A minibinder against a transcriptional repressor from Bacillota

The starting design was a three-helix minibinder of 63 residues that laid its first and third helices against a transcriptional repressor from Bacillota. All structures and outcomes described here were computed predictions, plausible but never checked by measurement.

Target sequence: MVPLLSLDAIVQAVKARGLKITPQRLEILRVLAAAEEPLTAQEILRAVRATQPQVSLDTIYRNLALLTEQGLIGQVNLQNRESARYELQSEGRHHHHMVCLGCGKSFCVELCPSPLTTIRPREDPGFKVVGHAFEVYGYCSNCQ

Starting binder sequence: PSVYDRIDEKFSNVPNDEFYEAFYDFEDYILNDWDASDEERRKALDWLLGHLIVHYEYYVKNQ

The binder's first helix made largely polar contacts. Its Tyr4 rested on target Gln54, Asp5 hydrogen-bonded to target Ser56 and Thr59, Asp8 bonded to target Gln24, and Glu9 formed a salt bridge with target Arg62. Further along, Asn16 and the backbone of Val14 held target Lys20. On the third helix, Trp47 covered target Gln52, Gln54 and Val55, while His51 and Val54 lay along the target stretch from Ile21 to Gln24. Binder Tyr58 and Tyr59 met a patch formed by target Val11, Lys15, Ile21 and Leu26.

The first mutant had tyrosine in place of binder Trp47, and the prediction was for better binding. The smaller ring gave up target Gln52 but stayed against Gln54 and Val55, and it added a hydrogen bond to Gln24, a plausible source of the gain. Binder Asp8 also picked up target Thr59, although Asp5 now sat near the like-charged target Asp58. This mutant became the current lead.

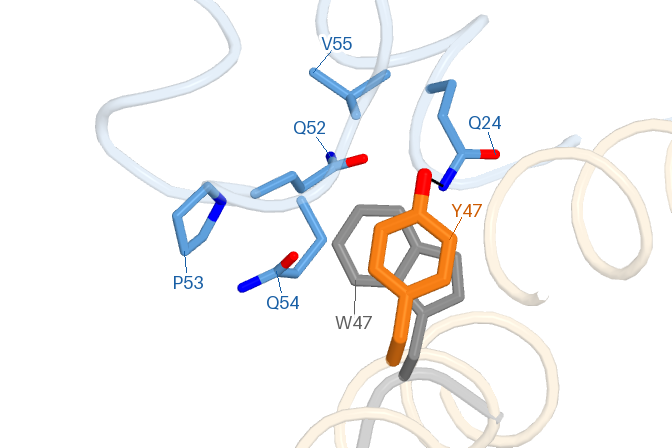
Tyrosine (orange) in place of binder Trp47 (gray), with target Gln24, Gln52, Gln54 and Val55 in blue. These views use one predicted model apiece and draw its polar contacts as dashes; the description keeps to bonds found in a majority of the models.

What arginine in place of binder Tyr4 and methionine in place of Phe11 did was sharply reduce predicted binding. Tyr4 had leaned on target Gln54, whereas Phe11 had only grazed target Lys20 and Thr22. The mutant found no reliable placement, and neither replacement could be blamed alone.

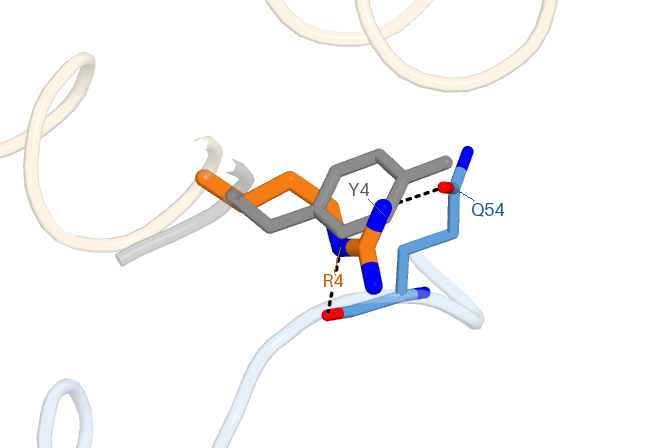
Arginine in place of binder Tyr4, beside target Gln54.

With glutamine in place of binder Tyr4 and glycine in place of Phe11, the binder was expected to bind far less avidly. Its position on the target was again uncertain. Besides losing the ring against target Gln54, it may have suffered from glycine's tendency to loosen a helix.

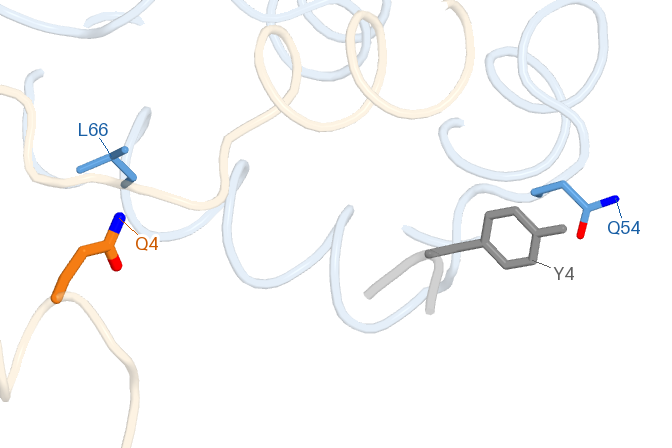
Glutamine in place of binder Tyr4, overlaid on the earlier pose near target Gln54 and Leu66.

Carrying lysine in place of Tyr4 and glutamate in place of Asp5, the binder was predicted to attach much less firmly. The original pair had touched target Gln54 and hydrogen-bonded to Ser56. No dependable complex emerged to show what the new side chains did.

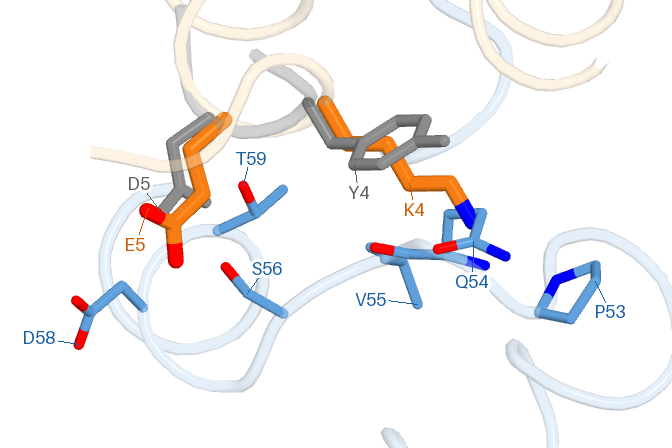
Lysine and glutamate in place of binder Tyr4 and Asp5, overlaid on the earlier pose near target Gln54, Ser56 and Asp58.

The sequence containing glutamate in place of both Tyr4 and Asp5 bound more loosely in the model. Binder Glu4 still met target Gln54, now joined by binder Lys43, and Glu5 kept both the bond to target Ser56 and the unfavorable closeness to Asp58. A flexible acid was probably a poor substitute for a broad aromatic face.

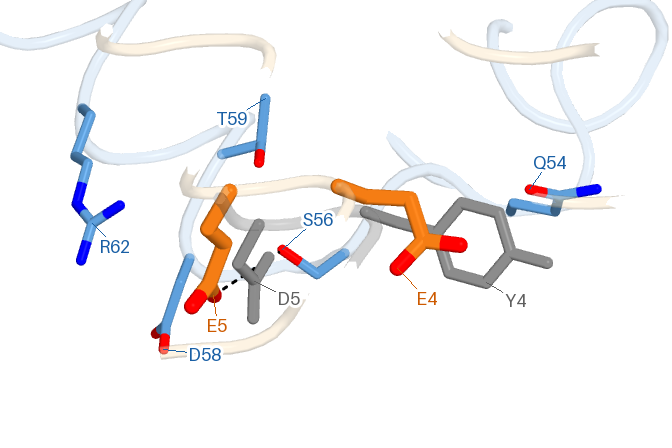
Glutamates in place of binder Tyr4 and Asp5, with target Gln54, Ser56 and Asp58.

Following the introduction of aspartate in place of binder Tyr4, computed binding was greatly reduced. The short acid scarcely reached target Gln54, and binder Lys43 settling against that residue did not compensate. As a lone replacement, this gave the clearest evidence for the value of Tyr4.

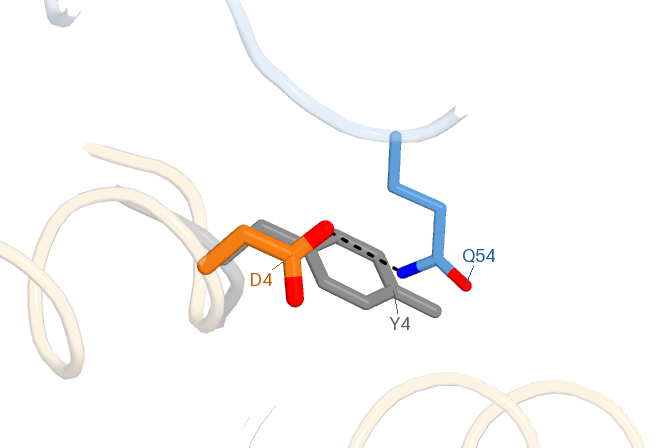
Aspartate in place of binder Tyr4, beside target Gln54.

For leucine in place of binder His51 and tyrosine in place of Val54, the prediction was far worse binding. His51 had lain on target Thr22 and Pro23 and bonded to Gln24, while Val54 had fitted against target Ile21, Thr22 and Pro23. A lost bond or crowding by tyrosine could have been responsible, but the modelled arrangement was too uncertain to tell.

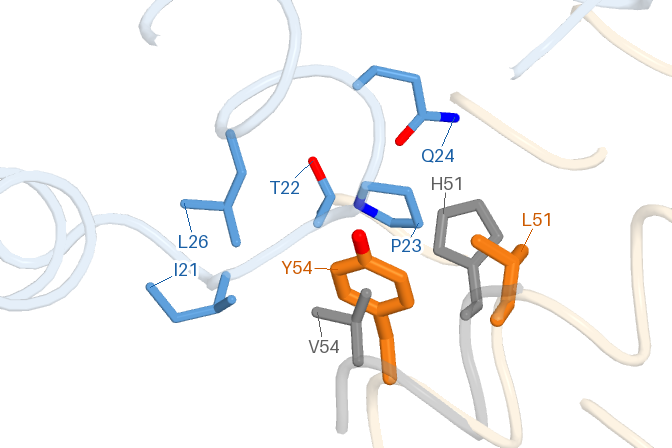
Leucine and tyrosine in place of binder His51 and Val54, along target Ile21 to Gln24.

The effect of arginine in place of binder Tyr47 was to cut predicted binding severely, leaving no trustworthy docking. A flexible, charged chain presumably could not reproduce the way tyrosine both covered target Gln54 and Val55 and bonded to Gln24.

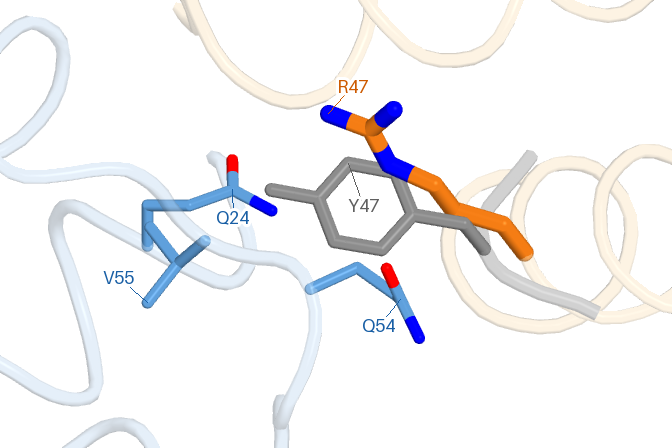
Arginine in place of binder Tyr47, overlaid on the earlier pose near target Gln24, Gln54 and Val55.

With glutamate in place of Asp8 and methionine in place of Phe11, the binder was expected to bind much as before. The longer acid traded hydrogen bonds to target Gln24 and Thr59 for a salt bridge with Arg62 and a bond to Asn63, apparently an even exchange. Binder Met11 stayed peripheral, and Tyr4 gained a bond to target Gln54. Neither replacement was kept.

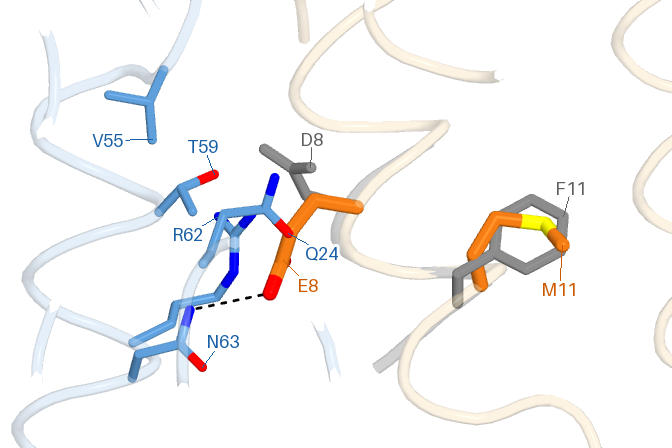
Glutamate and methionine in place of binder Asp8 and Phe11, with target Gln24, Thr59, Arg62 and Asn63.

Carrying aspartate in place of Asn16 and glutamate in place of Leu31, both on its second helix, the binder was predicted to attach about as firmly. The hydrogen bond from position 16 to target Lys20 became a salt bridge, perhaps offset by binder Tyr59 losing touch with that lysine. Position 31 made no lasting target contact in either form, and the current lead stood.

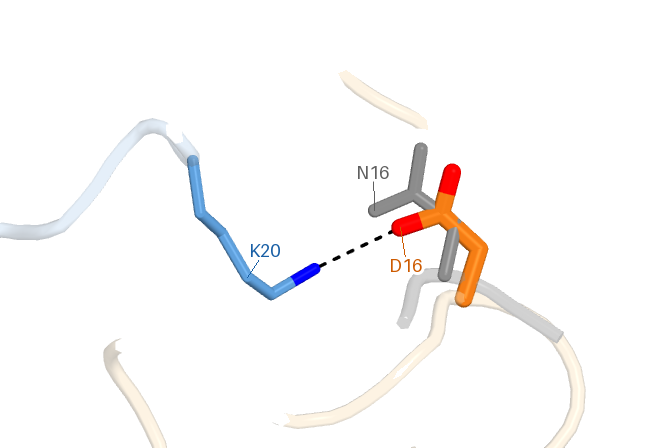
Aspartate in place of binder Asn16, beside target Lys20.

The sequence containing asparagine in place of Lys43 and methionine in place of Tyr58 bound far more loosely in the model. Binder Asn43 moved onto target Gln54. Methionine retained target Val11 and Ile21 but lost Leu26 and the backbone hydrogen bond to Lys15, suggesting that it filled this largely hydrophobic patch less well, though its effect was not isolated.

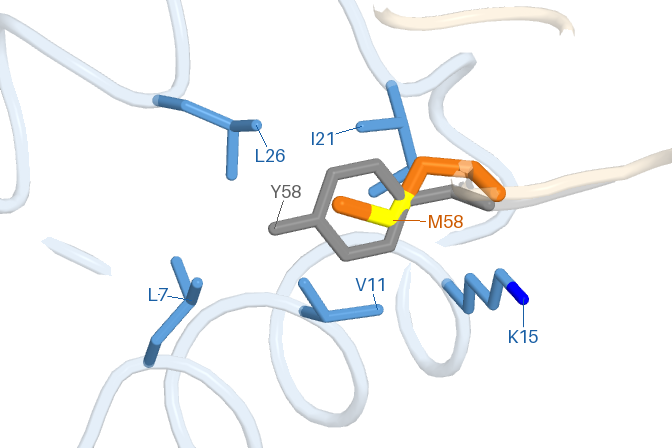
Methionine in place of binder Tyr58, among target Val11, Lys15, Ile21 and Leu26.

Following the introduction of lysine in place of binder Val54, predicted binding fell steeply, and no convincing complex formed. Valine had sat against target Ile21, Thr22 and Pro23, a site that probably offered neither room nor a countercharge for lysine.

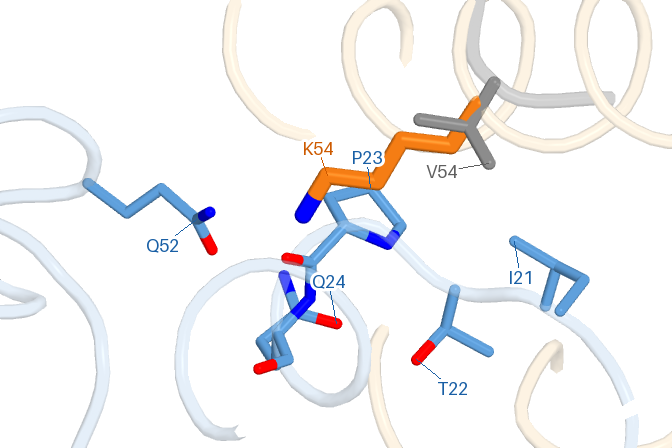
Lysine in place of binder Val54, overlaid on the earlier pose near target Ile21, Thr22 and Pro23.

For threonine in place of binder Asp8 and glutamate in place of Ser12, the prediction was far better binding. Serine had hardly reached the target, but Glu12 formed salt bridges with target Arg25 and Arg62 and a hydrogen bond to Asn63. Thr8 gave up aspartate's hydrogen bonds and simply rested on target Gln24. Binder Glu9 also settled against target Arg62, and Val54 reached target Leu26. An acid placed between the arginines seemed the likeliest cause, although the replacements came together. Both entered the current lead.

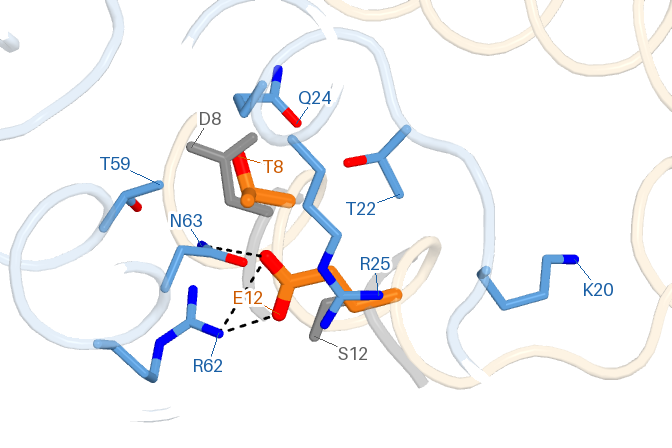
Threonine and glutamate in place of binder Asp8 and Ser12, with target Gln24, Arg25, Arg62 and Asn63.

What arginine in place of binder Glu12 and tyrosine in place of Lys43 did was weaken predicted binding drastically. Lys43 had only brushed target Gln54, whereas the charge reversal at position 12 would be expected to repel target Arg25 and Arg62. The mutant could not be placed well enough to confirm this.

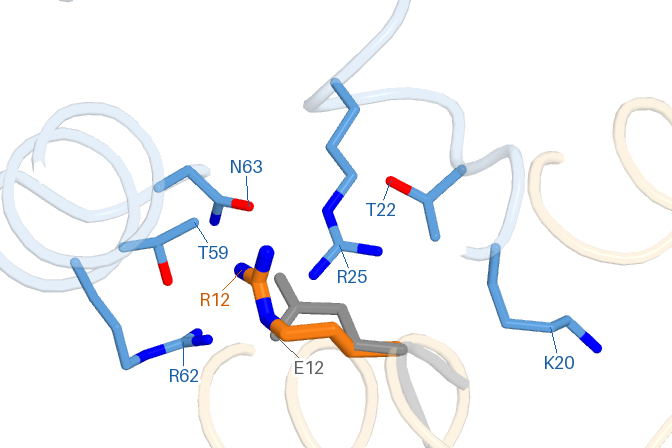
Arginine in place of binder Glu12, overlaid on the earlier pose near target Arg25, Arg62 and Asn63.

With tyrosine in place of Phe11 and glutamine in place of Glu12, the binder was expected to bind much less avidly. Tyr11 remained marginal. Gln12 still touched target Arg25 and bonded to Asn63, but the salt bridges vanished, and binder Thr8 and Glu9 lost their packing. Since glutamine resembles glutamate in shape, this pointed to the importance of the charge.

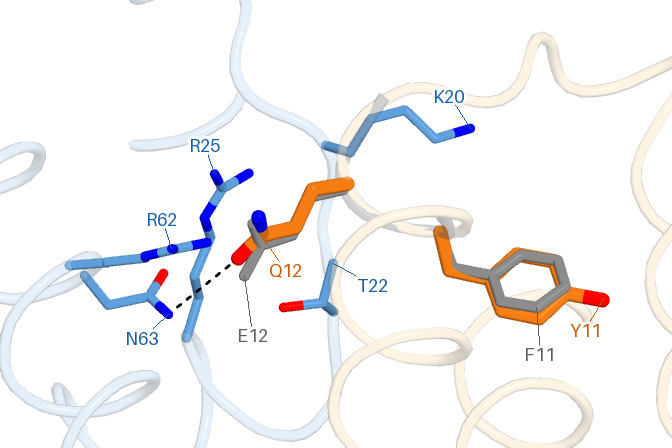
Tyrosine and glutamine in place of binder Phe11 and Glu12, with target Lys20, Arg25, Arg62 and Asn63.

Carrying isoleucine in place of Glu9 and phenylalanine in place of His51, the binder was predicted to attach more firmly. Ile9 stayed against target Arg62 without holding a negative charge near Asp58. Phe51 surrendered the hydrogen bond to target Gln24 but covered Thr22 as well as Pro23. Less repulsion and broader nonpolar contact may have outweighed the losses, which included binder Glu12's bridge to target Arg25 and Thr8's packing against target Gln24. This mutant became the current lead.

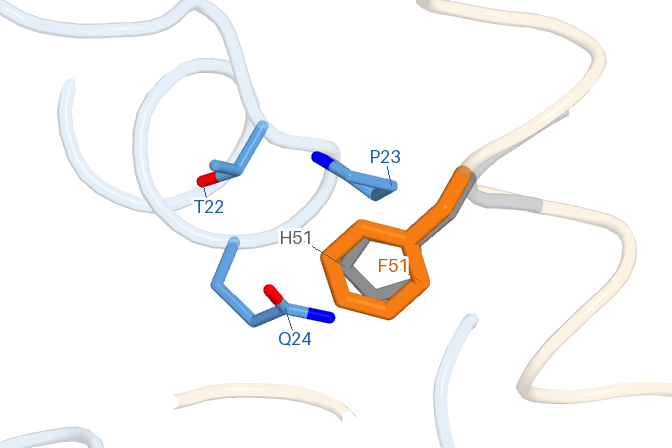
Phenylalanine in place of binder His51, with target Thr22, Pro23 and Gln24.

The sequence containing aspartate in place of Thr8 and glutamate in place of Lys43 bound more loosely in the model. Where threonine had made only glancing contact, binder Asp8 bonded to target Thr59, but binder Asp5 lost its own bond there. Position 43 still just skimmed target Gln54. These contacts did not clearly explain the decline.

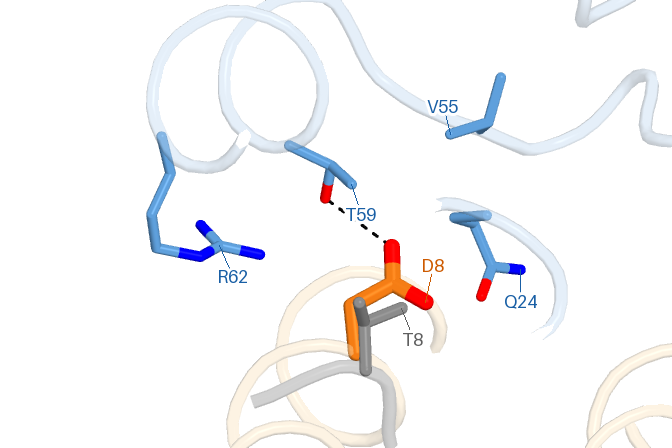
Aspartate in place of binder Thr8, with target Gln24, Thr59 and Arg62.

Following the introduction of isoleucine in place of binder Phe51 and leucine in place of Val54, computed binding was greatly reduced. Position 51 lost target Thr22, and position 54 lost target Leu26. Both remained hydrophobic, so shape appeared to matter as well as polarity.

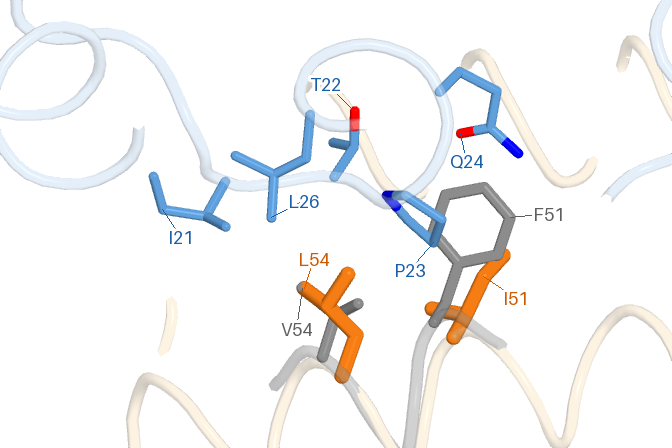
Isoleucine and leucine in place of binder Phe51 and Val54, with target Ile21, Thr22, Pro23 and Leu26.

For isoleucine in place of binder Val54 and threonine in place of Tyr58, the prediction was worse binding. Isoleucine preserved valine's contacts. Threonine kept target Ile21 and the backbone bond to Lys15 but fell short of Val11 and Leu26, making the missing ring the more probable cause.

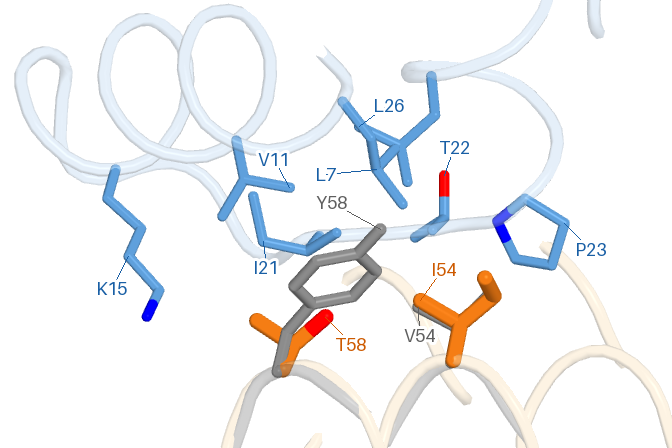
Isoleucine and threonine in place of binder Val54 and Tyr58, with target Val11, Lys15, Ile21 and Leu26.

The best design overall therefore carried Thr8, Ile9, Glu12, Tyr47 and Phe51. It was predicted to bind far better than the starting design, through a confidently modelled interface.

Final binder sequence: PSVYDRITIKFENVPNDEFYEAFYDFEDYILNDWDASDEERRKALDYLLGFLIVHYEYYVKNQ

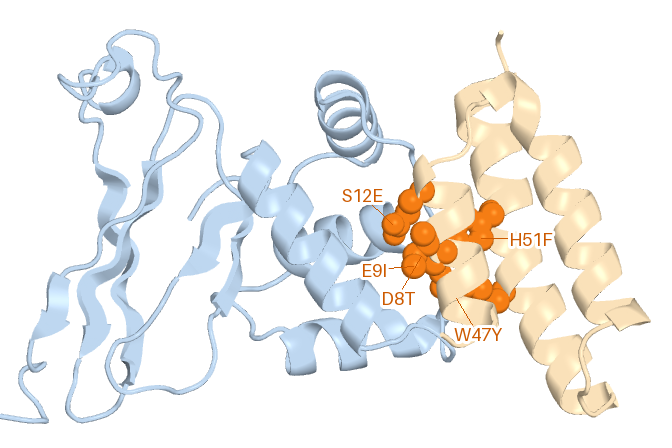
The whole final complex, with the target pale blue, the binder pale orange and side chains differing from the start as orange spheres.

On the binder's first helix, the predictions favored tyrosine at position 4 against target Gln54, and glutamate at 12 facing target Arg25, Arg62 and Asn63. Uncharged residues at 8 and 9 accompanied gains, though neither was tested alone. On the third helix, they favored tyrosine at 47 to combine packing with a bond to target Gln24, phenylalanine at 51 over target Thr22 and Pro23, a compact valine at 54, and tyrosine at 58 spanning target Val11, Ile21 and Leu26. Hydrogen bonds from binder Asp5, Val14, Asn16 and Tyr59 completed the interface. The predictions disfavored designs that lost the rings at 4, 47, 51 or 58, neutralized or reversed the charge at 12, or put a charged or much bulkier side chain at 54.